The target, a carboxymuconolactone decarboxylase-like domain-containing protein: MEQHKDPIQEEKKINKALVKFRKKSGAFAKKFLDAWREANNARYLTAKERELITLAVVLNKLCIPCIFKHVKLALKSGATPEEIIEATNLACALGGGIVYEYTAYVVEALELYSGED

The starting design, a 92-residue minibinder: SRLLRELRRMSIRELMRYLDQAQDFLYDISLEQDSVEAYELEQDASVFYHRLRDIEEAGDADAFEALIYSQYFQQFARDLQAVLEEYRRAQQ

Backbone model:
């Protein structure tokens, strides 16, 4: 049994609050989602490449729930753990030592969500 | 699951259309029922939609089969079935 917070439960708490934000914000939240969907509708990058880029960005934002979410989504996009580690390496090379500390969350997310491609 | 079997019988274009519509439906469910599950499944549906679009553009029938028989897709279909069943019960 874990003695600290459960990353899956923390993600669910955040997502529950984000659902409430969608409801409270109304039209703004919908337009934000539409913009995000349009960014993901890119034709020159594959879904896998886009998820790996997104992971590198959220690593540099030091967003723990985003890291867990985007490792999971990268796996679902077909990225291998090895590819996810390579994207993480690039994020660290540009982000420095504080981003390096956050790679622990990539490893933890891989252990939680890793499965067949 | 019954939904998984239905999804696996679809052509790639039919499945893409289904997932595109599912994203919008799951968004509405998330608001109507404060559903974390619908919220999370919406994101999954988006990823699978775009992965399928890449596969369709490449004409990669083996990748299509690998995707719809993957454990990730199987879990997605089971979770989606549960959310849709919960939604239907709430409408009664």
């Amino acid at each position: 049994m874990e003695q600290h917070k459960d990353p899956i439960q923390e993600e669910k708490k955040i997502n529950k609050a984000l659902v409430k934000f969608r409801k409270k914000s109304g039209a703004f939240a919908k337009k934000f989602l539409d913009a995000w969907r349009e960014a993901n509708n890119a034709r020159y990058l594959t879904a896998k490449e886009r998820e790996l880029i997104t992971l590198a960005v959220v690593l540099n934002k030091l967003c723990i729930p985003c890291i867990f979410k985007h490792v999971k989504l990268a796996l679902k996009s077909g990225a291998t753990p090895e590819e996810i580690i390579e994207a993480t390496n690039l994020a660290c090379a540009l982000g420095g030592g504080i981003v390096y500390e956050y790679t622990a969350y990539v490893v933890e997310a891989l252990e939680l969500y890793s499965g067949e491609d | 699951s019954r939904l998984l079997r239905e999804l696996r019988r679809m052509s790639i274009r039919e499945l893409m259309r289904y997932l595109d519509q599912a994203q919008d439906f799951l968004y509405d469910i998330s608001l109507e029922q404060d559903s974390v599950e619908a919220y999370e499944l919406e994101q999954d549906a988006s990823v699978f939609y775009h992965r399928l679009r890449d596969i369709e553009e490449a004409g990669d029938a083996d990748a299509f089969e690998a995707l719809i028989y993957s454990q990730y897709f199987q879990q997605f279909a089971r979770d989606l079935q549960a959310v849709l069943e919960e939604y239907r019960r709430a409408q009664q």

The target site is mostly helical and rich in lysine and arginine. The binder meets it chiefly through helix 3, supported by helix 2, the loop between them and helix 5. All structures and binding changes here come from a model's predictions for each variant, and none is measured. Each candidate mutates the current lead, initially the starting design.

Problem: What do V36A in helix 3 and Q71R in helix 5 do?

Solution: They are expected to help, and both enter the lead. The smaller A36 still rests against target N15 and K16. Where Q71 only grazed target E116, R71 forms a salt bridge with target D117, and binder E40 trades a hydrogen bond to target N15 for a bridge to K72. The new charge pairs may explain the gain, though neither mutation is tested alone.

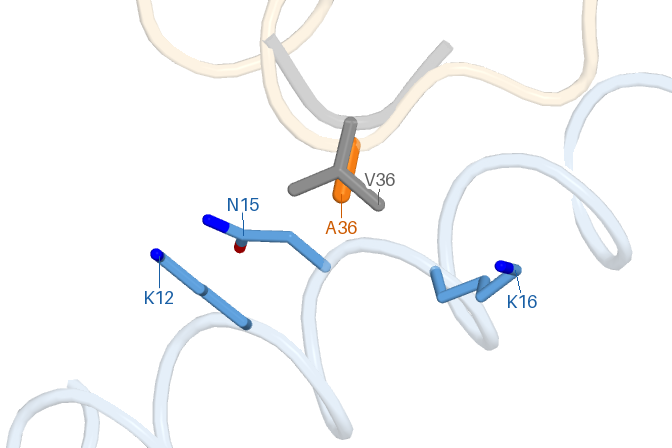
V36A, with the old side chain gray, the new one orange, and target K12, N15 and K16 blue. In every panel, a dashed line is a polar contact in that particular model; some don't hold up in repeat predictions, and the text doesn't count them.

Problem: How do A36I and V47Q, both in helix 3, fare?

Solution: They come out far behind in the prediction. I36 touches target K16 but no longer N15. Q47 hydrogen-bonds to target S77 but gives up valine's contact with K76, so a polar amide may suit this patch poorly.

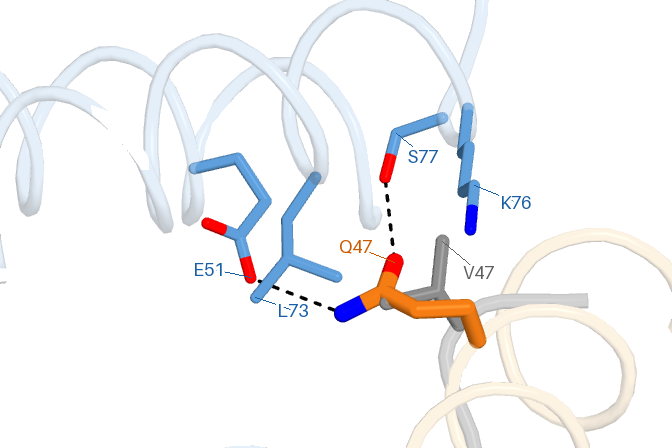
V47Q beside target E51, L73, K76 and S77.

Problem: What follows from D34Q in the loop and E42N in helix 3?

Solution: The pair is expected to hurt. Neutral amides forfeit the salt bridges from D34 to target K23 and from E42 to target R22 and R37. Binder D20 picks up R37, apparently without making up the loss.

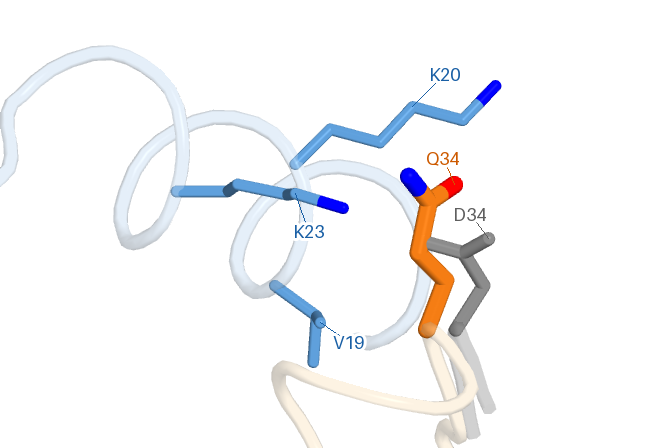
D34Q near target V19, K20 and K23.

Problem: What about D34N with Q23R in helix 2?

Solution: Predicted binding is essentially unchanged, and the lead stays. R23 lies against the like-charged target R37, and N34 loses the bridge to target K23. That bridge seems dispensable, which points toward E42N in the previous setback.

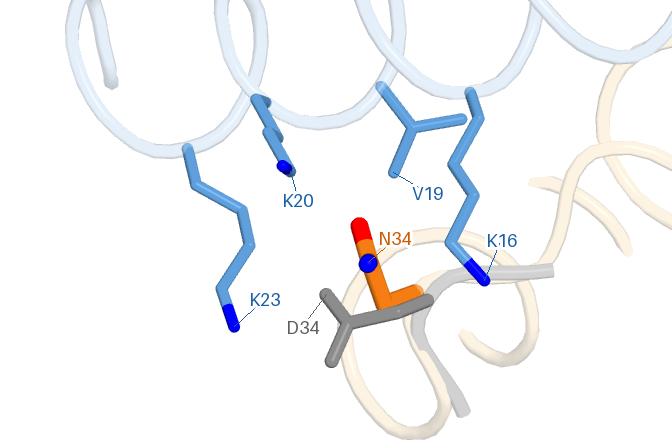
D34N with target K16, V19, K20 and K23.

Problem: How does helix 3 take Y39D and F48T?

Solution: Predicted binding suffers badly. Y39 covered target N15, L18, V19 and R22, whereas aspartate only touches V19 and bridges to R22. T48 loses phenylalanine's contact with target K76. A new charge pair seemingly cannot replace these broad aromatic surfaces.

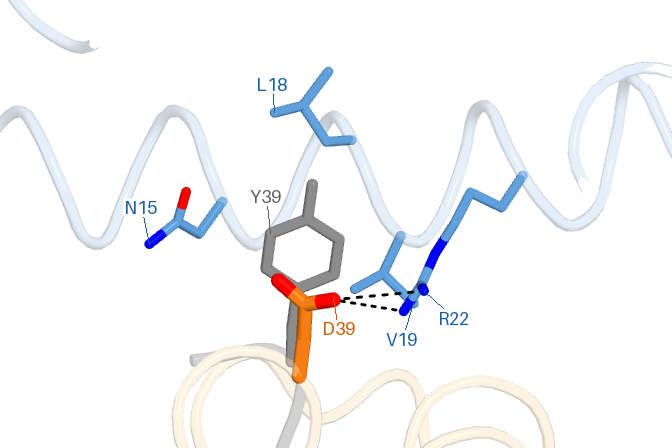
Y39D facing target N15, L18, V19 and R22.

Problem: What happens with R51Q and E57V, further along helix 3?

Solution: The prediction puts them far behind. Q51 hydrogen-bonds to the target backbone at S77 instead of K76, and valine cannot keep E57's salt bridge to target R43. Binder F48 also loses touch with K76.

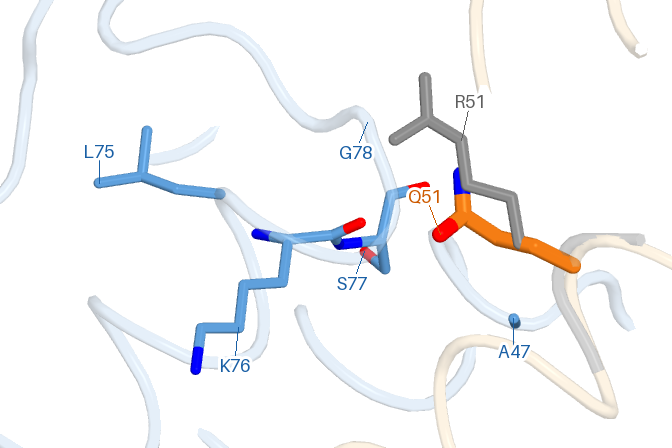
R51Q near target K76, S77 and G78.

Problem: Where do A22L in helix 2 and Q43E in helix 3 leave the design?

Solution: It comes out ahead in the prediction and becomes the current lead. Q43 only brushed target K69 and L73, but E43 forms a salt bridge with K69, despite the nearby negative target E11. Position 22 has no lasting target contact either way, so the bridge is the likelier cause.

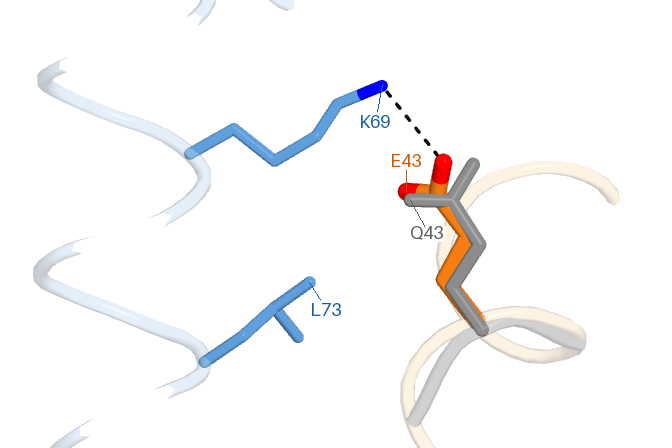
Q43E beside target K69 and L73.

Problem: What is the effect of D24Q in helix 2 and E37W in helix 3?

Solution: They are expected to hurt. Q24 lacks the charge that paired D24 with target R37. Binder position 37 stays clear of the target before and after, leaving the lost bridge as the visible cost.

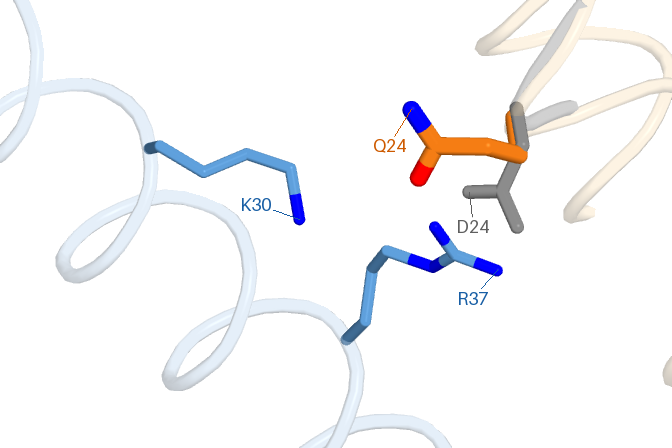
D24Q near target K30 and R37.

Problem: How do E42D and E57I compare with the current lead?

Solution: They fall behind in the prediction. The shorter D42 still bridges to target R22 and R37, while nonpolar I57 loses target R43. That loss is a plausible cause, though the shorter acid may also matter.

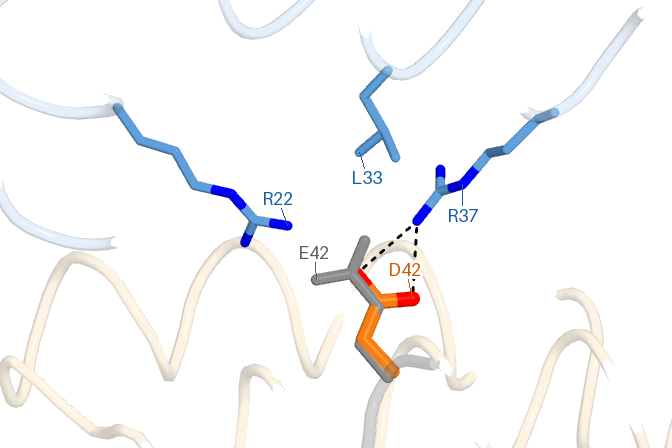
E42D with target R22, L33 and R37.

Problem: What do V47M and R51K change?

Solution: These mutations are expected to hurt. M47 retains valine's contacts and reaches target E51 too. K51 stays positive, but its backbone hydrogen bond moves from target K76 to S77, and binder F48 leaves K76. Preserving charge need not preserve geometry.

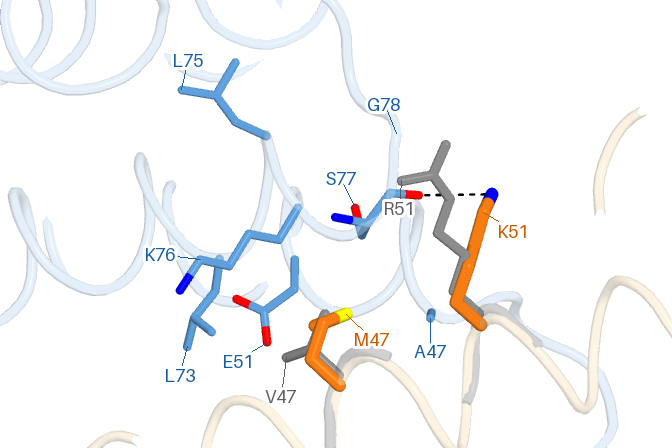
V47M and R51K among target E51, L73, K76 and S77.

Problem: What comes of V47I with R53A, also in helix 3?

Solution: The prediction is about level, so neither is kept. I47 adds target E51 to valine's contacts. A53 sheds hydrogen bonds to target N41 and A42, but also escapes the like charges of target R43 and R50, so the effects may cancel.

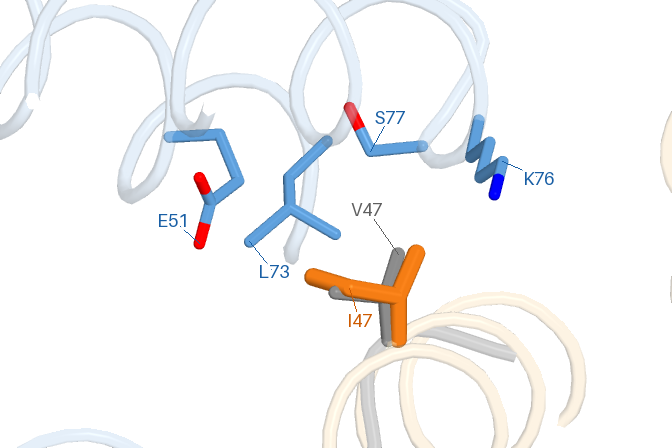
V47I beside target E51, L73, K76 and S77.

Problem: How does helix 3 respond to E40Q and E43Q?

Solution: The candidate drops far behind in the prediction. The salt bridges from E40 to target K72 and from E43 to target K69 vanish, and neither glutamine holds a contact. Glutamine is about the size of glutamate, so charge is probably what counts here.

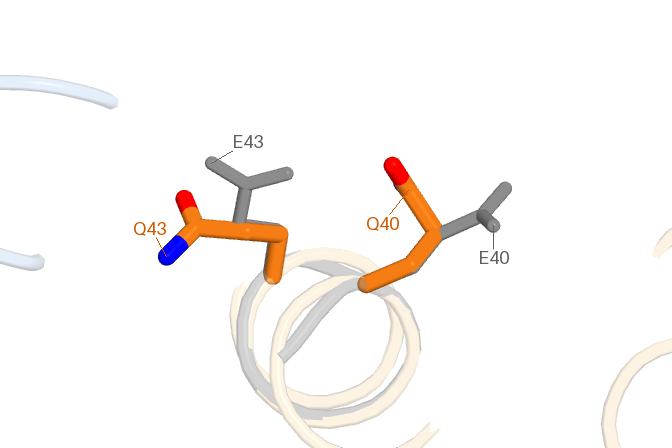
E40Q and E43Q, with the old binder laid onto the new pose and no target residue close enough to draw.

Problem: What results from E37R and D44K in helix 3?

Solution: They are expected to hurt greatly. Binder position 37 still has no partner, while K44 loses aspartate's bridge to target K76, plausibly through repulsion. Binder E40 loses its bridge to target K72 as well.

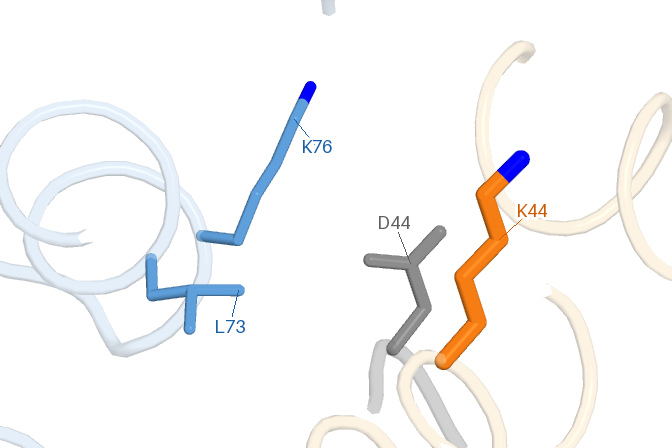
D44K near target L73 and K76.

Problem: What about S46E in helix 3 with R71N in helix 5?

Solution: The pair is expected to help and is carried forward. Serine had no stable contact, but the longer E46 hydrogen-bonds to target W36 and N40. R71, by now bonded to the target backbone at Y113 and S114, gives way to an asparagine engaging E116 and D117. Binder H50 also gains a hydrogen bond to target R50. Either mutation could be responsible.

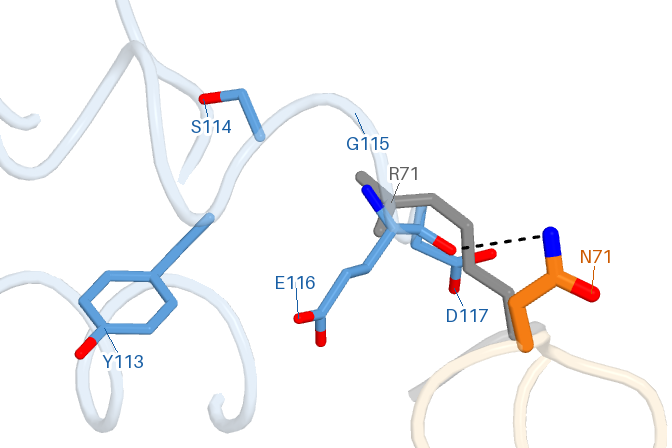
R71N alongside target Y113, S114, E116 and D117.

Problem: How does a candidate with E46T and R51Q do?

Solution: It trails far behind in the prediction. The short T46 loses target W36 and N40. Q51 keeps arginine's backbone bond to target K76, yet binder D44 and F48 no longer nestle against that lysine. Both candidates with R51Q fall steeply, though each carries a second mutation.

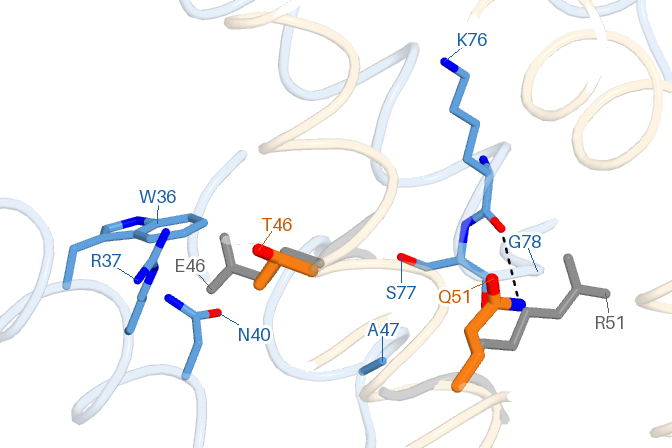
R51Q and E46T with target W36, N40, K76 and S77.

Problem: What happens when E37W is paired with F48S?

Solution: A large loss is predicted. W37 again finds no partner, and S48 loses the ring's contact with target K76. Binder H50, N71 and Y72 each lose an interaction too, suggesting that F48 supports the wider interface.

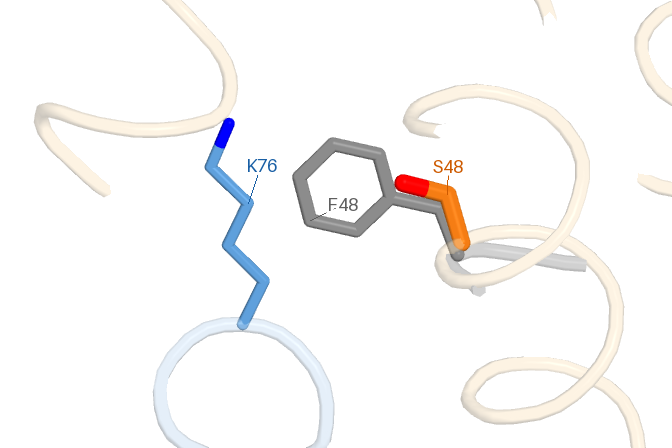
F48S beside target K76.

Problem: What do D24P and E42Q do together?

Solution: They are expected to hurt. Proline removes D24's bridge to target R37 and may strain helix 2. Q42 hydrogen-bonds to target R22 and touches L33, but lacks glutamate's bridges to R22 and R37.

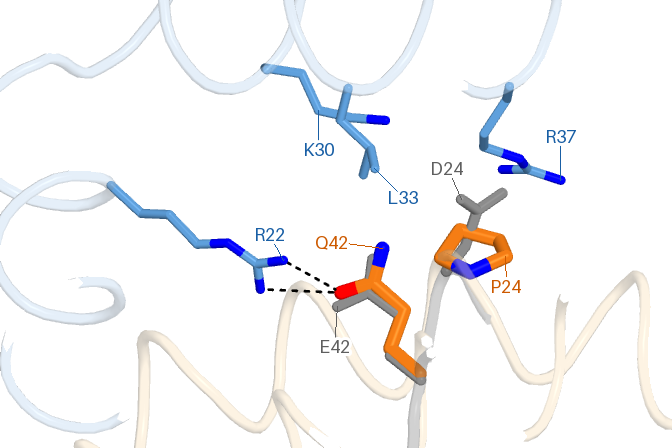
E42Q and D24P near target R22, K30, L33 and R37.

Problem: Where do D44E and D54T, both in helix 3, land?

Solution: They come out behind in the prediction. E44 preserves the bridge to target K76. T54 still touches target T46 but loses aspartate's hydrogen bond to the A47 backbone. Binder F48 and E57 also part from target K76 and R43, respectively.

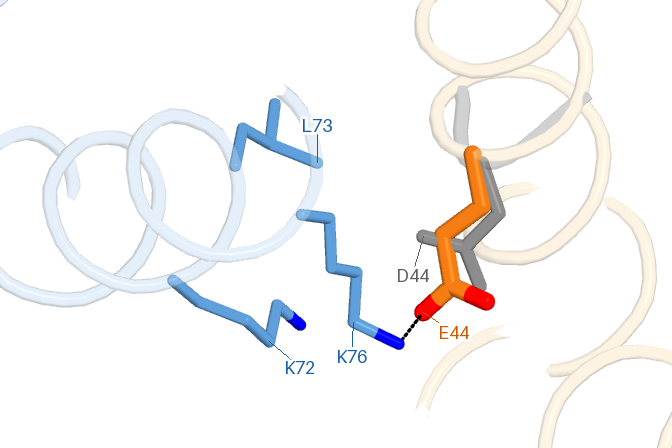
D44E with target K72, L73 and K76.

Problem: How do E37Q and D54L fare?

Solution: They are expected to hurt considerably. Q37, like the glutamate, stays off the target. L54 touches target T46, but its side chain cannot hydrogen-bond to A47, and binder F48, H50 and E57 each lose an interaction. D54 may therefore help seat this stretch of helix 3.

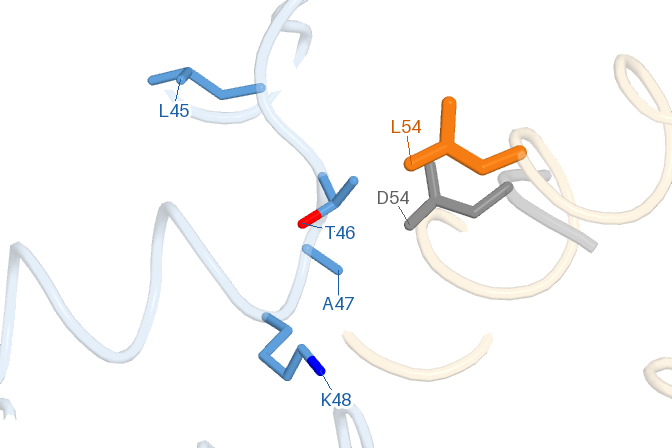
D54L near target L45, T46, A47 and K48.

The best design carries A22L, V36A, Q43E, S46E and Q71N, and comes out far ahead of the start with a confidently predicted interface: SRLLRELRRMSIRELMRYLDQLQDFLYDISLEQDSAEAYELEEDAEVFYHRLRDIEEAGDADAFEALIYSNYFQQFARDLQAVLEEYRRAQQ

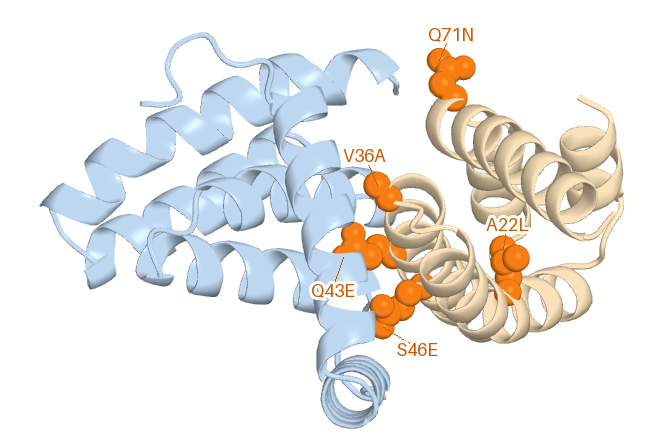
The whole final complex, with the target pale blue, the binder pale orange and side chains that differ from the start as orange spheres.

The predictions favor a binder that meets this target's positive charges with acids. Binder D24 and E42 pair with target R37, and E42 also with R22. Binder E40, E43, D44 and E57 pair with target K72, K69, K76 and R43, respectively. Among these acids, the predictions favor aromatic rings at binder 39 and 48 and a branched nonpolar side chain at 47. Hydrogen bonds from binder E46, R51, D54 and N71 extend the interface, while Y27, H50 and Y72 make contacts whose value is untested.

Because mutations come in pairs, these preferences are inferences. The predictions argue against neutralizing or reversing the paired acids, replacing the rings with small polar groups, or substituting binder R51 or D54. Binder D34 and R53 appear more forgiving.